Nanobody substitutions against the SnoaL-like domain-containing protein of Mycobacteriaceae

The target is a SnoaL-like domain-containing protein from Mycobacteriaceae, and the binder is a nanobody. Residues are numbered sequentially along each chain shown.

Target sequence: MLILEGPADGADIVTDVMGRWKAGVDFHRPEQVAALFTEDALFQGLHPDPTRGTAAIIDYYAGQPQDLWAEFALLTCRRYTAGMIVGYLAVDFHAGTRSVTSTHLTVVLVHGSTGWHIAHYHVSLIP

Starting nanobody, the first lead: QVQLQESGGGLVQAGGSLRLSCAASERVGRIQVAGWFRQAPGREREFLAQIFFGDGDTYYAESVKDRTTISRDNAKNTVYLEMNNLNADDTGIYFCAAIAIKLTNKFSDKRYWGQGTQVTVSS

Computed backbone of the complex, before any changes:
């Protein structure tokens, strides 16, 4: 008997969380973006030094241009446990119509009492 | 052609209510999240409310949450804003904004802004 393989486990969860992330980015809502993260999340933007916690995430997104917006595509994801999913995405960051920065993003999602949150965020530039 | 169409603006008496709607054309695709902003002359654009069309989850700006309701109609691809107990500080241009996905391509979700509708509160 052939077993049909379904889509990547956790893809809907990653897409939902990242869709909410995009809503916060596109509408310049730093507190809304930070609320998607765990309180002690590890966060690395396009700077080499990572940061910890939601206050640093708020500061990071507050410093972005008001006309920043993002497009993403889920490349793959892997569910390691019932409460842990790793997502790998392509993300294009647009500064209005002036420029596009193409990146790869890794997120680690964990399931807590209030749902799925990002515990680790690491973006790298695509040269 | 207009991608997001606001309606319901105009002159409102102080103490009254505004009721705005914003419909997305079929070309925009299905709204995933929509929100309302406003801008008074000489001021920065201010977030008011946002709603996720999937589960109806909402966010409100603290300054208006006690008198503001955002709602959606998935079948009409439309978001609504009701705000009560208006005063002169509520005068401005009200914009809807949405992120929407075309029916056949989930990687094409785009950010859209309406052109805005004027609301003027008189005493």
């Amino acid at each position: 008997m052939l077993i049909l393989e379904g889509p990547a486990d956790g893809a809907d969860i990653v897409t939902d969380v990242m869709g909410r992330w995009k809503a916060g980015v596109d509408f310049h809502r730093p507190e809304q973006v930070a609320a998607l993260f765990t309180e002690d999340a590890l966060f690395q933007g396009l700077h080499p030094d990572p940061t910890r916690g939601t206050a640093a995430i708020i500061d990071y997104y507050a410093g972005q241009p008001q006309d920043l917006w993002a497009e993403f595509a889920l490349l793959t994801c892997r569910r390691y446990t019932a409460g842990m999913i790793v997502g790998y995405l392509a993300v294009d960051f647009h500064a209005g119509t002036r420029s596009v920065t193409s990146t790869h993003l890794t997120v680690v999602l964990v399931h807590g009492s209030t749902g799925w949150h990002i515990a680790h965020y690491h973006v790298s530039l695509i040269p | 052609q207009v991608q997001l169409q606001e309606s319901g603006g105009g002159l409102v008496q102080a103490g009254g209510s505004l009721r705005l709607s914003c419909a997305a054309s079929e070309r925009v695709g299905r709204i995933q999240v929509a929100g309302w902003f406003r801008q008074a002359p000489g001021r920065e654009r201010e977030f008011l409310a946002q709603i996720f069309f999937g589960d109806g989850d909402t966010y409100y700006a603290e300054s208006v949450k006690d008198r503001t309701t955002i709602s959606r109609d998935n079948a009409k691809n439309t978001v609504y804003l009701e705000m009560n107990n208006l005063n002169a500080d509520d005068t401005g241009i009200y914009f809807c904004a949405a992120i929407a996905i075309k029916l056949t391509n989930k990687f094409s979700d785009k950010r859209y802004w309406g052109q805005g509708t004027q609301v003027t509160v008189s005493s």

Every structure and every outcome on this page is a structure prediction model's reading of the interface; none of it is a lab measurement.

1. Y59W binding outlook: likely negative, with predicted binding weaker than the current lead's. Position 59 is in CDR2, where the binder's Y59 lies against the target's Q32. In the mutant the model cannot settle on a placement for W59, so that contact can no longer be counted on. Both side chains are aromatic, and the larger size of tryptophan may be what fits poorly here. The starting nanobody remains the lead.

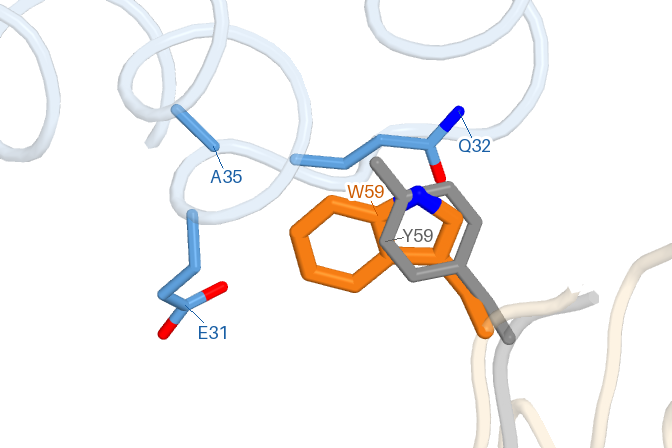
Close-up of Y59W with the target's E31, Q32 and A35; the old side chain is gray, the new one orange and the target's residues blue. These views use one predicted model apiece and draw its polar contacts as dashes; only those that persist from model to model count as bonds in the text.

2. Once F52S + D55E + F107N are made together, the binder is predicted to grip the target far more loosely than the current lead does. In CDR2, F52 sits against the target's R20 and A23, and D55 forms a salt bridge with R20. In CDR3, F107 covers the target's A73. None of the three replacements is placed with confidence. Two aromatic side chains give way to small or polar ones, which probably costs hydrophobic contact, but the mutant cannot say which substitution matters most. The lead is unchanged.

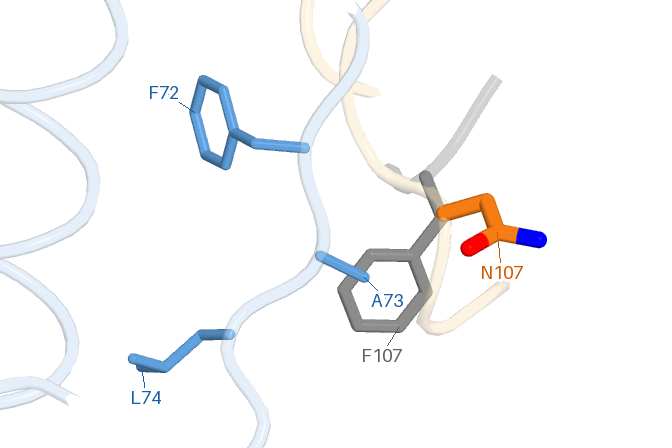
Close-up of F107N with the target's F72, A73 and L74.

3. In the event of I99L, affinity for the target will probably decrease, and by a large margin. I99 is in CDR3 and nestles among four target residues: K22, A23, D26 and F27. L99 has no dependable position in the predicted complex. Leucine is just as hydrophobic and about the same size, so neither property explains the drop; the site may be sensitive to side-chain shape. I99 stays in the lead.

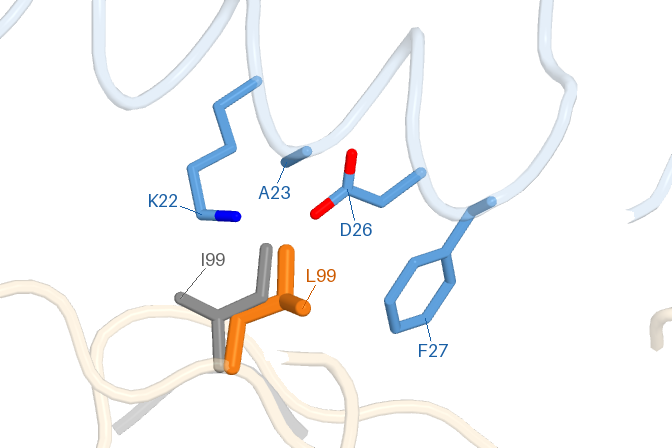
Close-up of I99L with the target's K22, A23, D26 and F27.

4. Introduced into this binder, I99T is predicted to be a severe setback for binding. The same CDR3 residue is involved, with the same four target neighbors, and again the model gives the new side chain no reliable place. Threonine is smaller and more polar than isoleucine, so it likely offers less to the target's A23 and F27. The lead does not change.

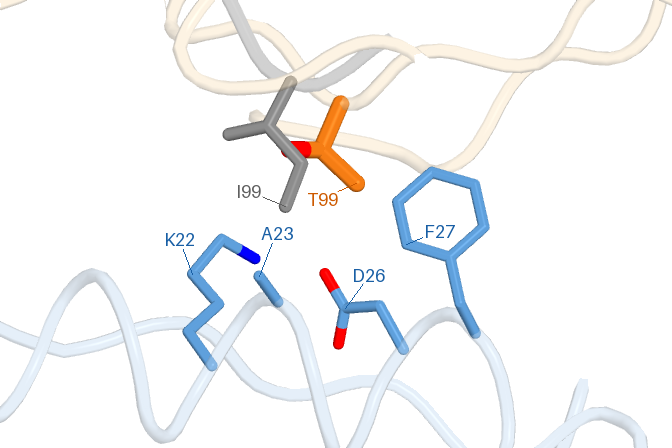
Close-up of I99T with the target's K22, A23, D26 and F27.

5. On this prediction, R111I would make binding much stronger. R111, in CDR3, rests on the target's D26 and W69, and its side chain hydrogen-bonds to the backbone of L68. I111 gives up that hydrogen bond but keeps D26 and W69 and adds F27. The binder's framework residue F47 also gains contact with F27. A plausible reason is that a hydrophobic side chain suits the aromatic W69 and F27 better than a charged one. The mutant becomes the current lead.

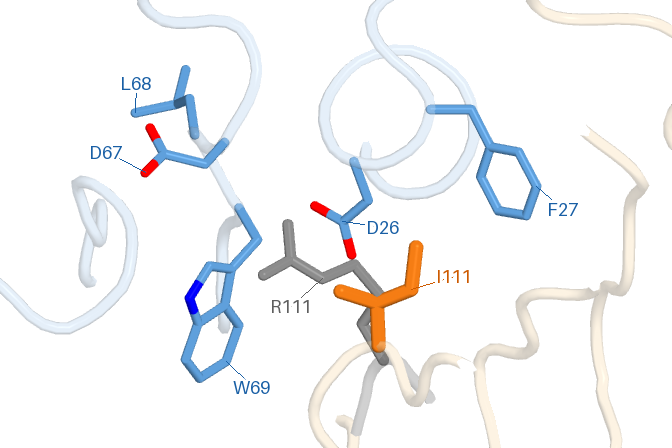
Close-up of R111I with the target's D26, F27, D67, L68 and W69.

6. F107Y binding outlook: likely neutral. In the current lead, F107 in CDR3 pairs backbone to backbone with the target's F72 and lies against F72 and A73. Y107 keeps its contact with F72 and picks up T15, but loses A73 and the backbone pairing, while F47 lets go of F27. Tyrosine preserves the aromatic ring, which may be why these exchanges roughly cancel. The mutant is not carried forward.

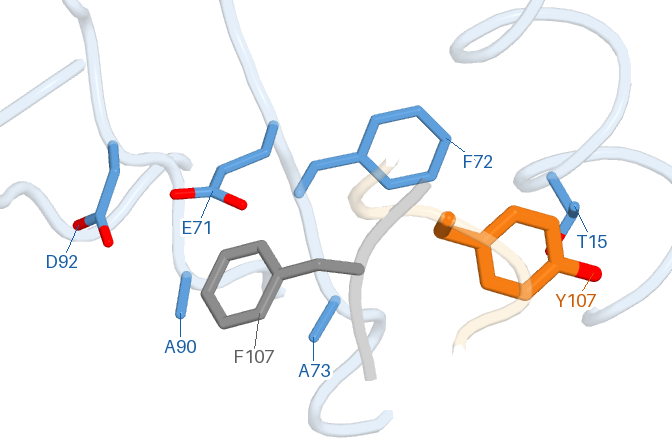
Close-up of F107Y with the target's T15, E71, F72, A73, A90 and D92.

7. Once F53W + D57E + F107Y are made, the binder is expected to grip the target more loosely than the current lead does. F53, in CDR2, has no steady target contact, and neither does W53. E57, also in CDR2, keeps the salt bridge that D57 makes with the target's R20. Y107 holds on to F72 but loses A73 and the backbone pairing. F107Y alone is predicted neutral, so the decline comes with the other two substitutions or with the combination; the contacts do not show which. The lead stands.

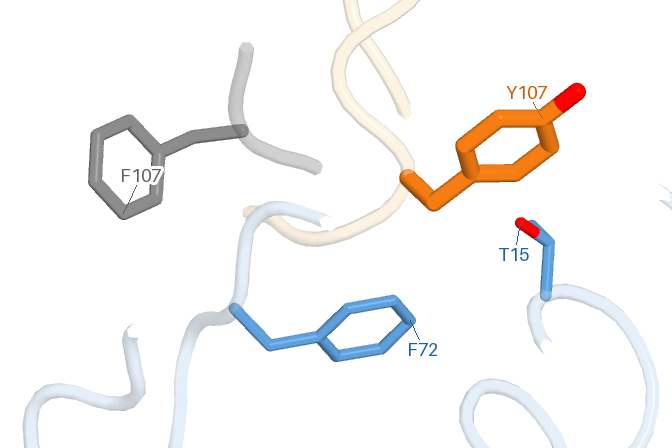
Close-up of F107Y, with the old binder laid onto the new pose and the target's T15 and F72 drawn.

8. In the event of I99R, affinity for the target will probably decrease sharply. I99 still sits among the target's K22, A23, D26 and F27, and R99 cannot be placed there with any confidence. Arginine brings a long, positively charged side chain to a spot shared with K22, also positive, and with hydrophobic neighbors. That mismatch likely outweighs any attraction to D26. I99 is kept.

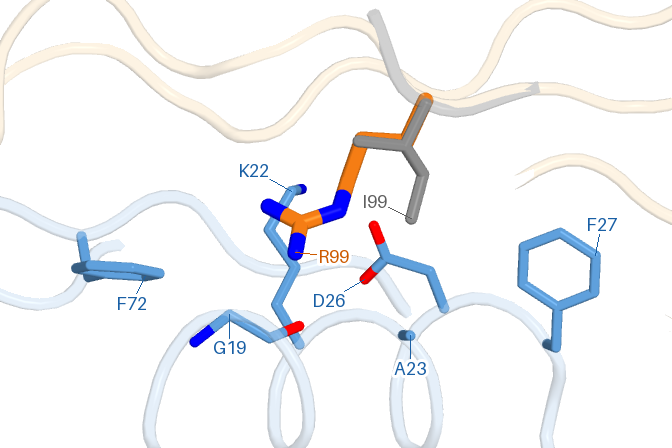
Close-up of I99R, with the mutant laid onto the earlier design's pose and the target's G19, K22, A23, D26, F27 and F72 drawn.

9. Introduced into this binder, Y59R is predicted to be a major setback for binding. The CDR2 tyrosine touches the target's Q32, and the model finds no trustworthy position for its replacement. Arginine swaps an aromatic ring for a positive charge on a face that already includes the target's R20 and R29, so charge repulsion may contribute. Y59 remains in the lead.

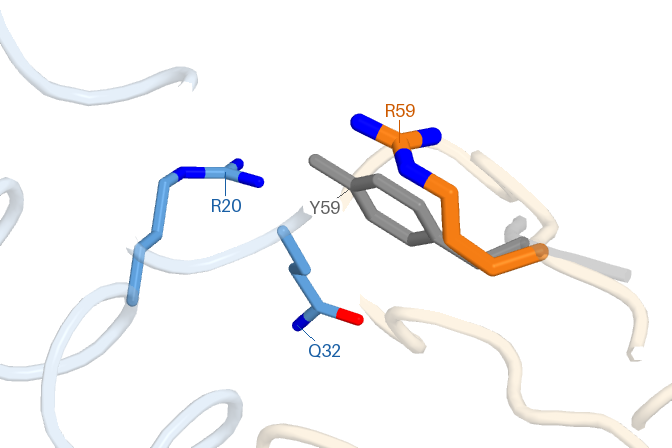
Close-up of Y59R with the target's R20 and Q32.

10. On this prediction, V33S + F107D + S108A would make binding far weaker. V33, in CDR1, lies on the target's A23 and F27; F107 covers F72 and A73; and S108, next to it in CDR3, sits against K22. All three new side chains lack a confident placement. Serine at 33 and aspartate at 107 each put polarity where the lead has hydrophobic contact, a likely cost, though the separate contributions cannot be told apart. The lead holds.

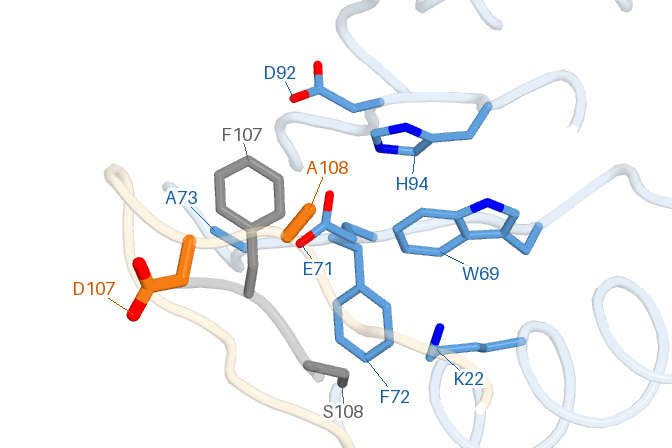
Close-up of F107D and S108A, with the mutant laid onto the earlier design's pose and the target's K22, W69, E71, F72, A73, D92 and H94 drawn.

11. D55N + I99M + D109T binding outlook: likely negative, and strongly so. D55 bridges to the target's R20, I99 fills its usual four-residue site, and D109, in CDR3, makes a hydrogen bond to K22 through its own backbone. The model is unsure where any of the replacements go. Asparagine has no charge to offer R20, which may hurt, but no single substitution can be blamed. The current lead is retained.

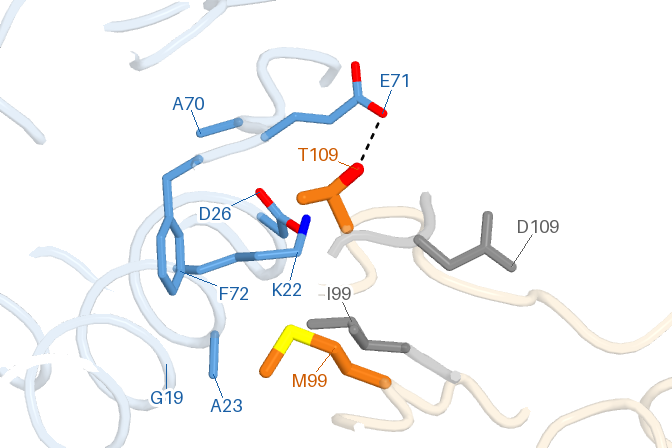
Close-up of I99M and D109T with the target's G19, K22, A23, D26, A70, E71 and F72.

12. Once Q32F + F107Y + S108A are made, the binder is predicted to grip the target more tightly than the current lead does. The binder's Q32, in CDR1, has no steady target contact, whereas F32 reaches the target's G19. Y107 keeps the backbone pairing with F72 and now also touches T15, G19 and K22. S108 gives up K22, and A108 is only loosely near W69 and E71; I99 loses A23. Added aromatic contact may help, but the credit cannot be divided, since F107Y alone is predicted neutral. This mutant is the new lead.

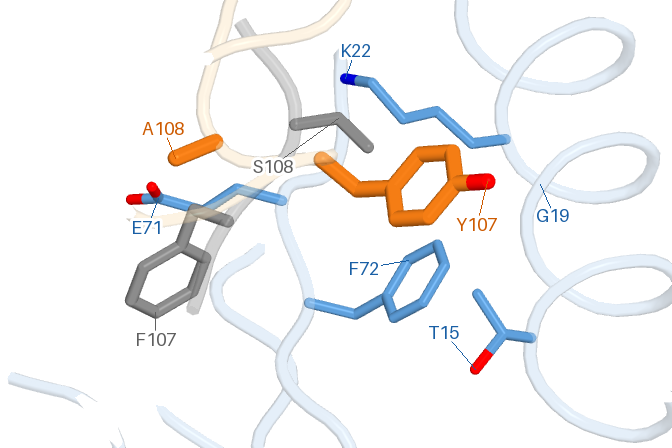
Close-up of F107Y and S108A, with the old binder laid onto the new pose and the target's T15, G19, K22, E71 and F72 drawn.

13. In the event of F32Y + D55E + A108P, affinity for the target will probably stay put. Y32 keeps G19 and adds a side-chain hydrogen bond to the backbone of the target's R20. E55 is merely close to R20, where D55 makes a salt bridge. P108 gains K22 and F72, and the binder's K102 forms a salt bridge with E71. Against this, Y107 loses G19, K22 and its backbone pairing, though it gains A73. The gains and losses may offset each other. The lead is unchanged.

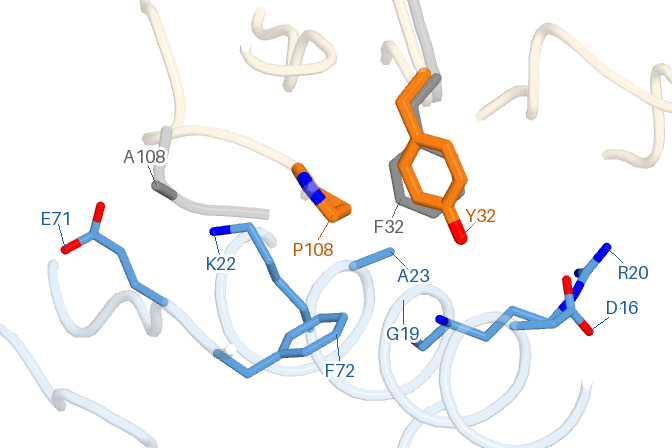
Close-up of F32Y and A108P with the target's D16, G19, R20, K22, A23, E71 and F72.

14. Introduced into this binder, D109M is predicted to be an improvement for binding. D109 contributes only a backbone hydrogen bond to the target's K22; M109 lies across T15, G19, K22 and F72. The whole pose shifts: F32 adds D16 and R20, and I99 gains K22, while V33 loses A23, D57 loses its salt bridge with R20 and Y59 loses its firm contact with Q32. The long, hydrophobic methionine likely makes up for these losses by covering more of the target. As the only substitution made, D109M accounts for the predicted gain, and the mutant becomes the current lead.

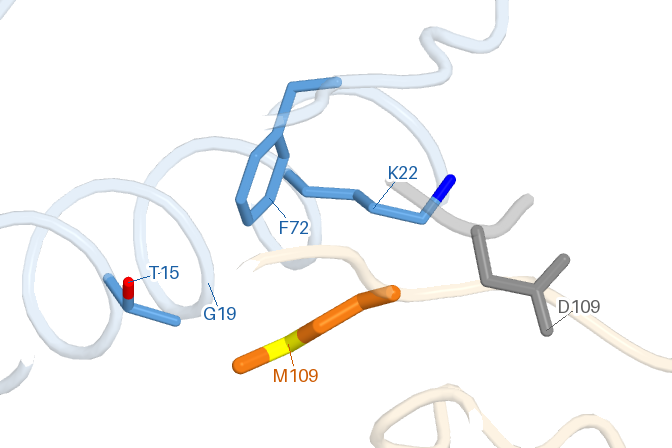
Close-up of D109M, with the old binder laid onto the new pose and the target's T15, G19, K22 and F72 drawn.

15. On this prediction, G35D + I99W + K102N would make binding much weaker. G35, in CDR1, comes close to the target's F27; I99 sits on K22, A23 and F27; and K102, in CDR3, has no steady contact in this lead. None of the new side chains is confidently positioned. Tryptophan is much bulkier than isoleucine, and aspartate adds charge beside F27, so either could disturb the fit. The mutant does not separate them, and the lead stays.

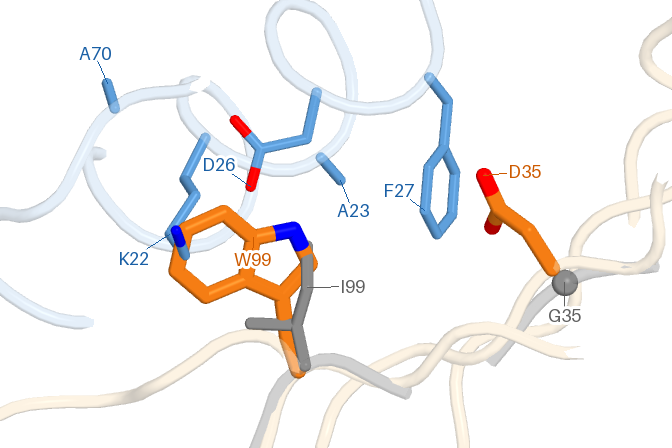
Close-up of I99W and G35D, with the mutant laid onto the earlier design's pose and the target's K22, A23, D26, F27 and A70 drawn.

16. Y59N binding outlook: likely neutral. In the shifted pose of the current lead, Y59 is only in the vicinity of the target's R29 and Q32, and N59 is much the same. V33 loses its contact with F27, without a clear predicted penalty. With so little contact left at position 59, the smaller polar side chain probably has little to lose. The lead keeps Y59.

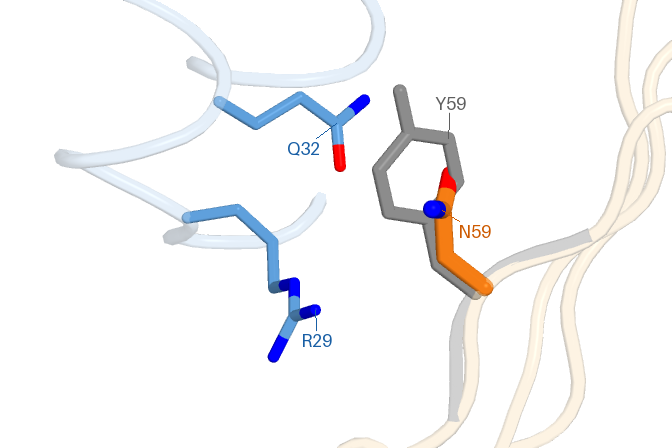
Close-up of Y59N with the target's R29 and Q32.

17. Once G54S + I101Y + A108S are made, the binder is expected to grip the target about as tightly as the current lead does. Position 54, in CDR2, has no steady contact before or after. Y101, in CDR3, comes near the target's T15 without settling on it. S108 keeps A73 and adds a side-chain hydrogen bond to the backbone of F72. The contacts do not explain why that addition brings no predicted gain. The mutant is not adopted.

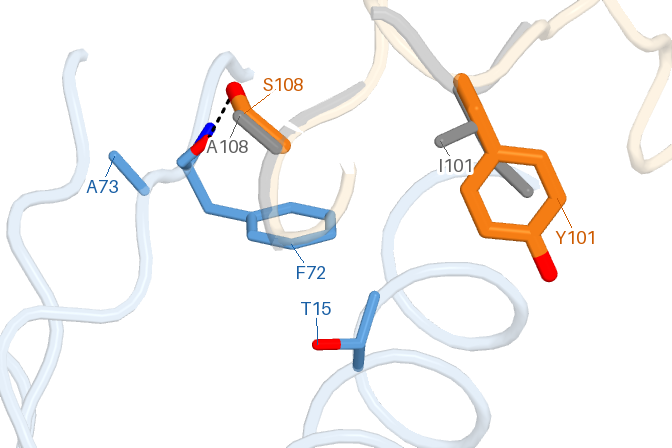
Close-up of A108S and I101Y with the target's T15, F72 and A73.

The overall best is therefore the D109M mutant, which carries Q32F + F107Y + S108A + D109M + R111I relative to the start. Its binding is predicted to be much stronger than the starting nanobody's.

Final sequence: QVQLQESGGGLVQAGGSLRLSCAASERVGRIFVAGWFRQAPGREREFLAQIFFGDGDTYYAESVKDRTTISRDNAKNTVYLEMNNLNADDTGIYFCAAIAIKLTNKYAMKIYWGQGTQVTVSS

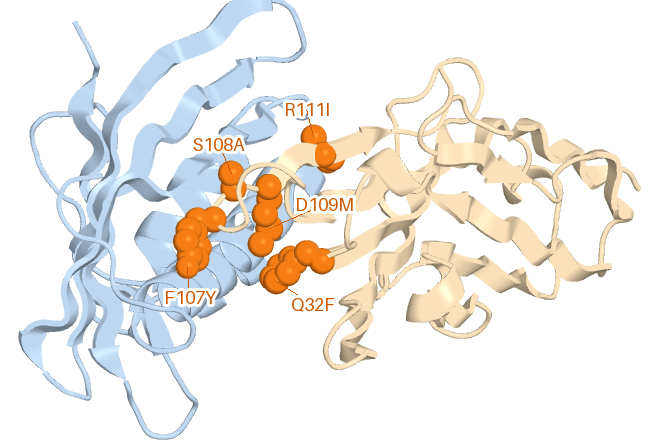
The whole final complex, with the target pale blue, the binder pale orange and the side chains that differ from the start shown as orange spheres.

What this target wants from a binder

The predictions favor a largely hydrophobic CDR3 set against the target's K22, A23, F27, F72 and W69. Position 99 is the strictest: keep isoleucine, since leucine, threonine and arginine each fail badly alone in the predictions, and methionine and tryptophan appear only in mutants that do. Isoleucine is favored over arginine at 111, and methionine over aspartate at 109. At 107 an aromatic side chain is the safer choice; asparagine and aspartate occur only in much weaker combinations. Position 108 appears to accept small side chains.

In CDR1, a hydrophobic V33 and an aromatic residue at 32 look sensible, though the evidence at both comes from combined substitutions. In CDR2, D55 offers the target's R20 a matching charge, but no mutant tests it alone. At 59, avoid tryptophan and arginine, at least in the starting pose; asparagine is tolerated in the later one. Above all, the predictions advise against placing charge or extra bulk where the binder meets A23 and F27.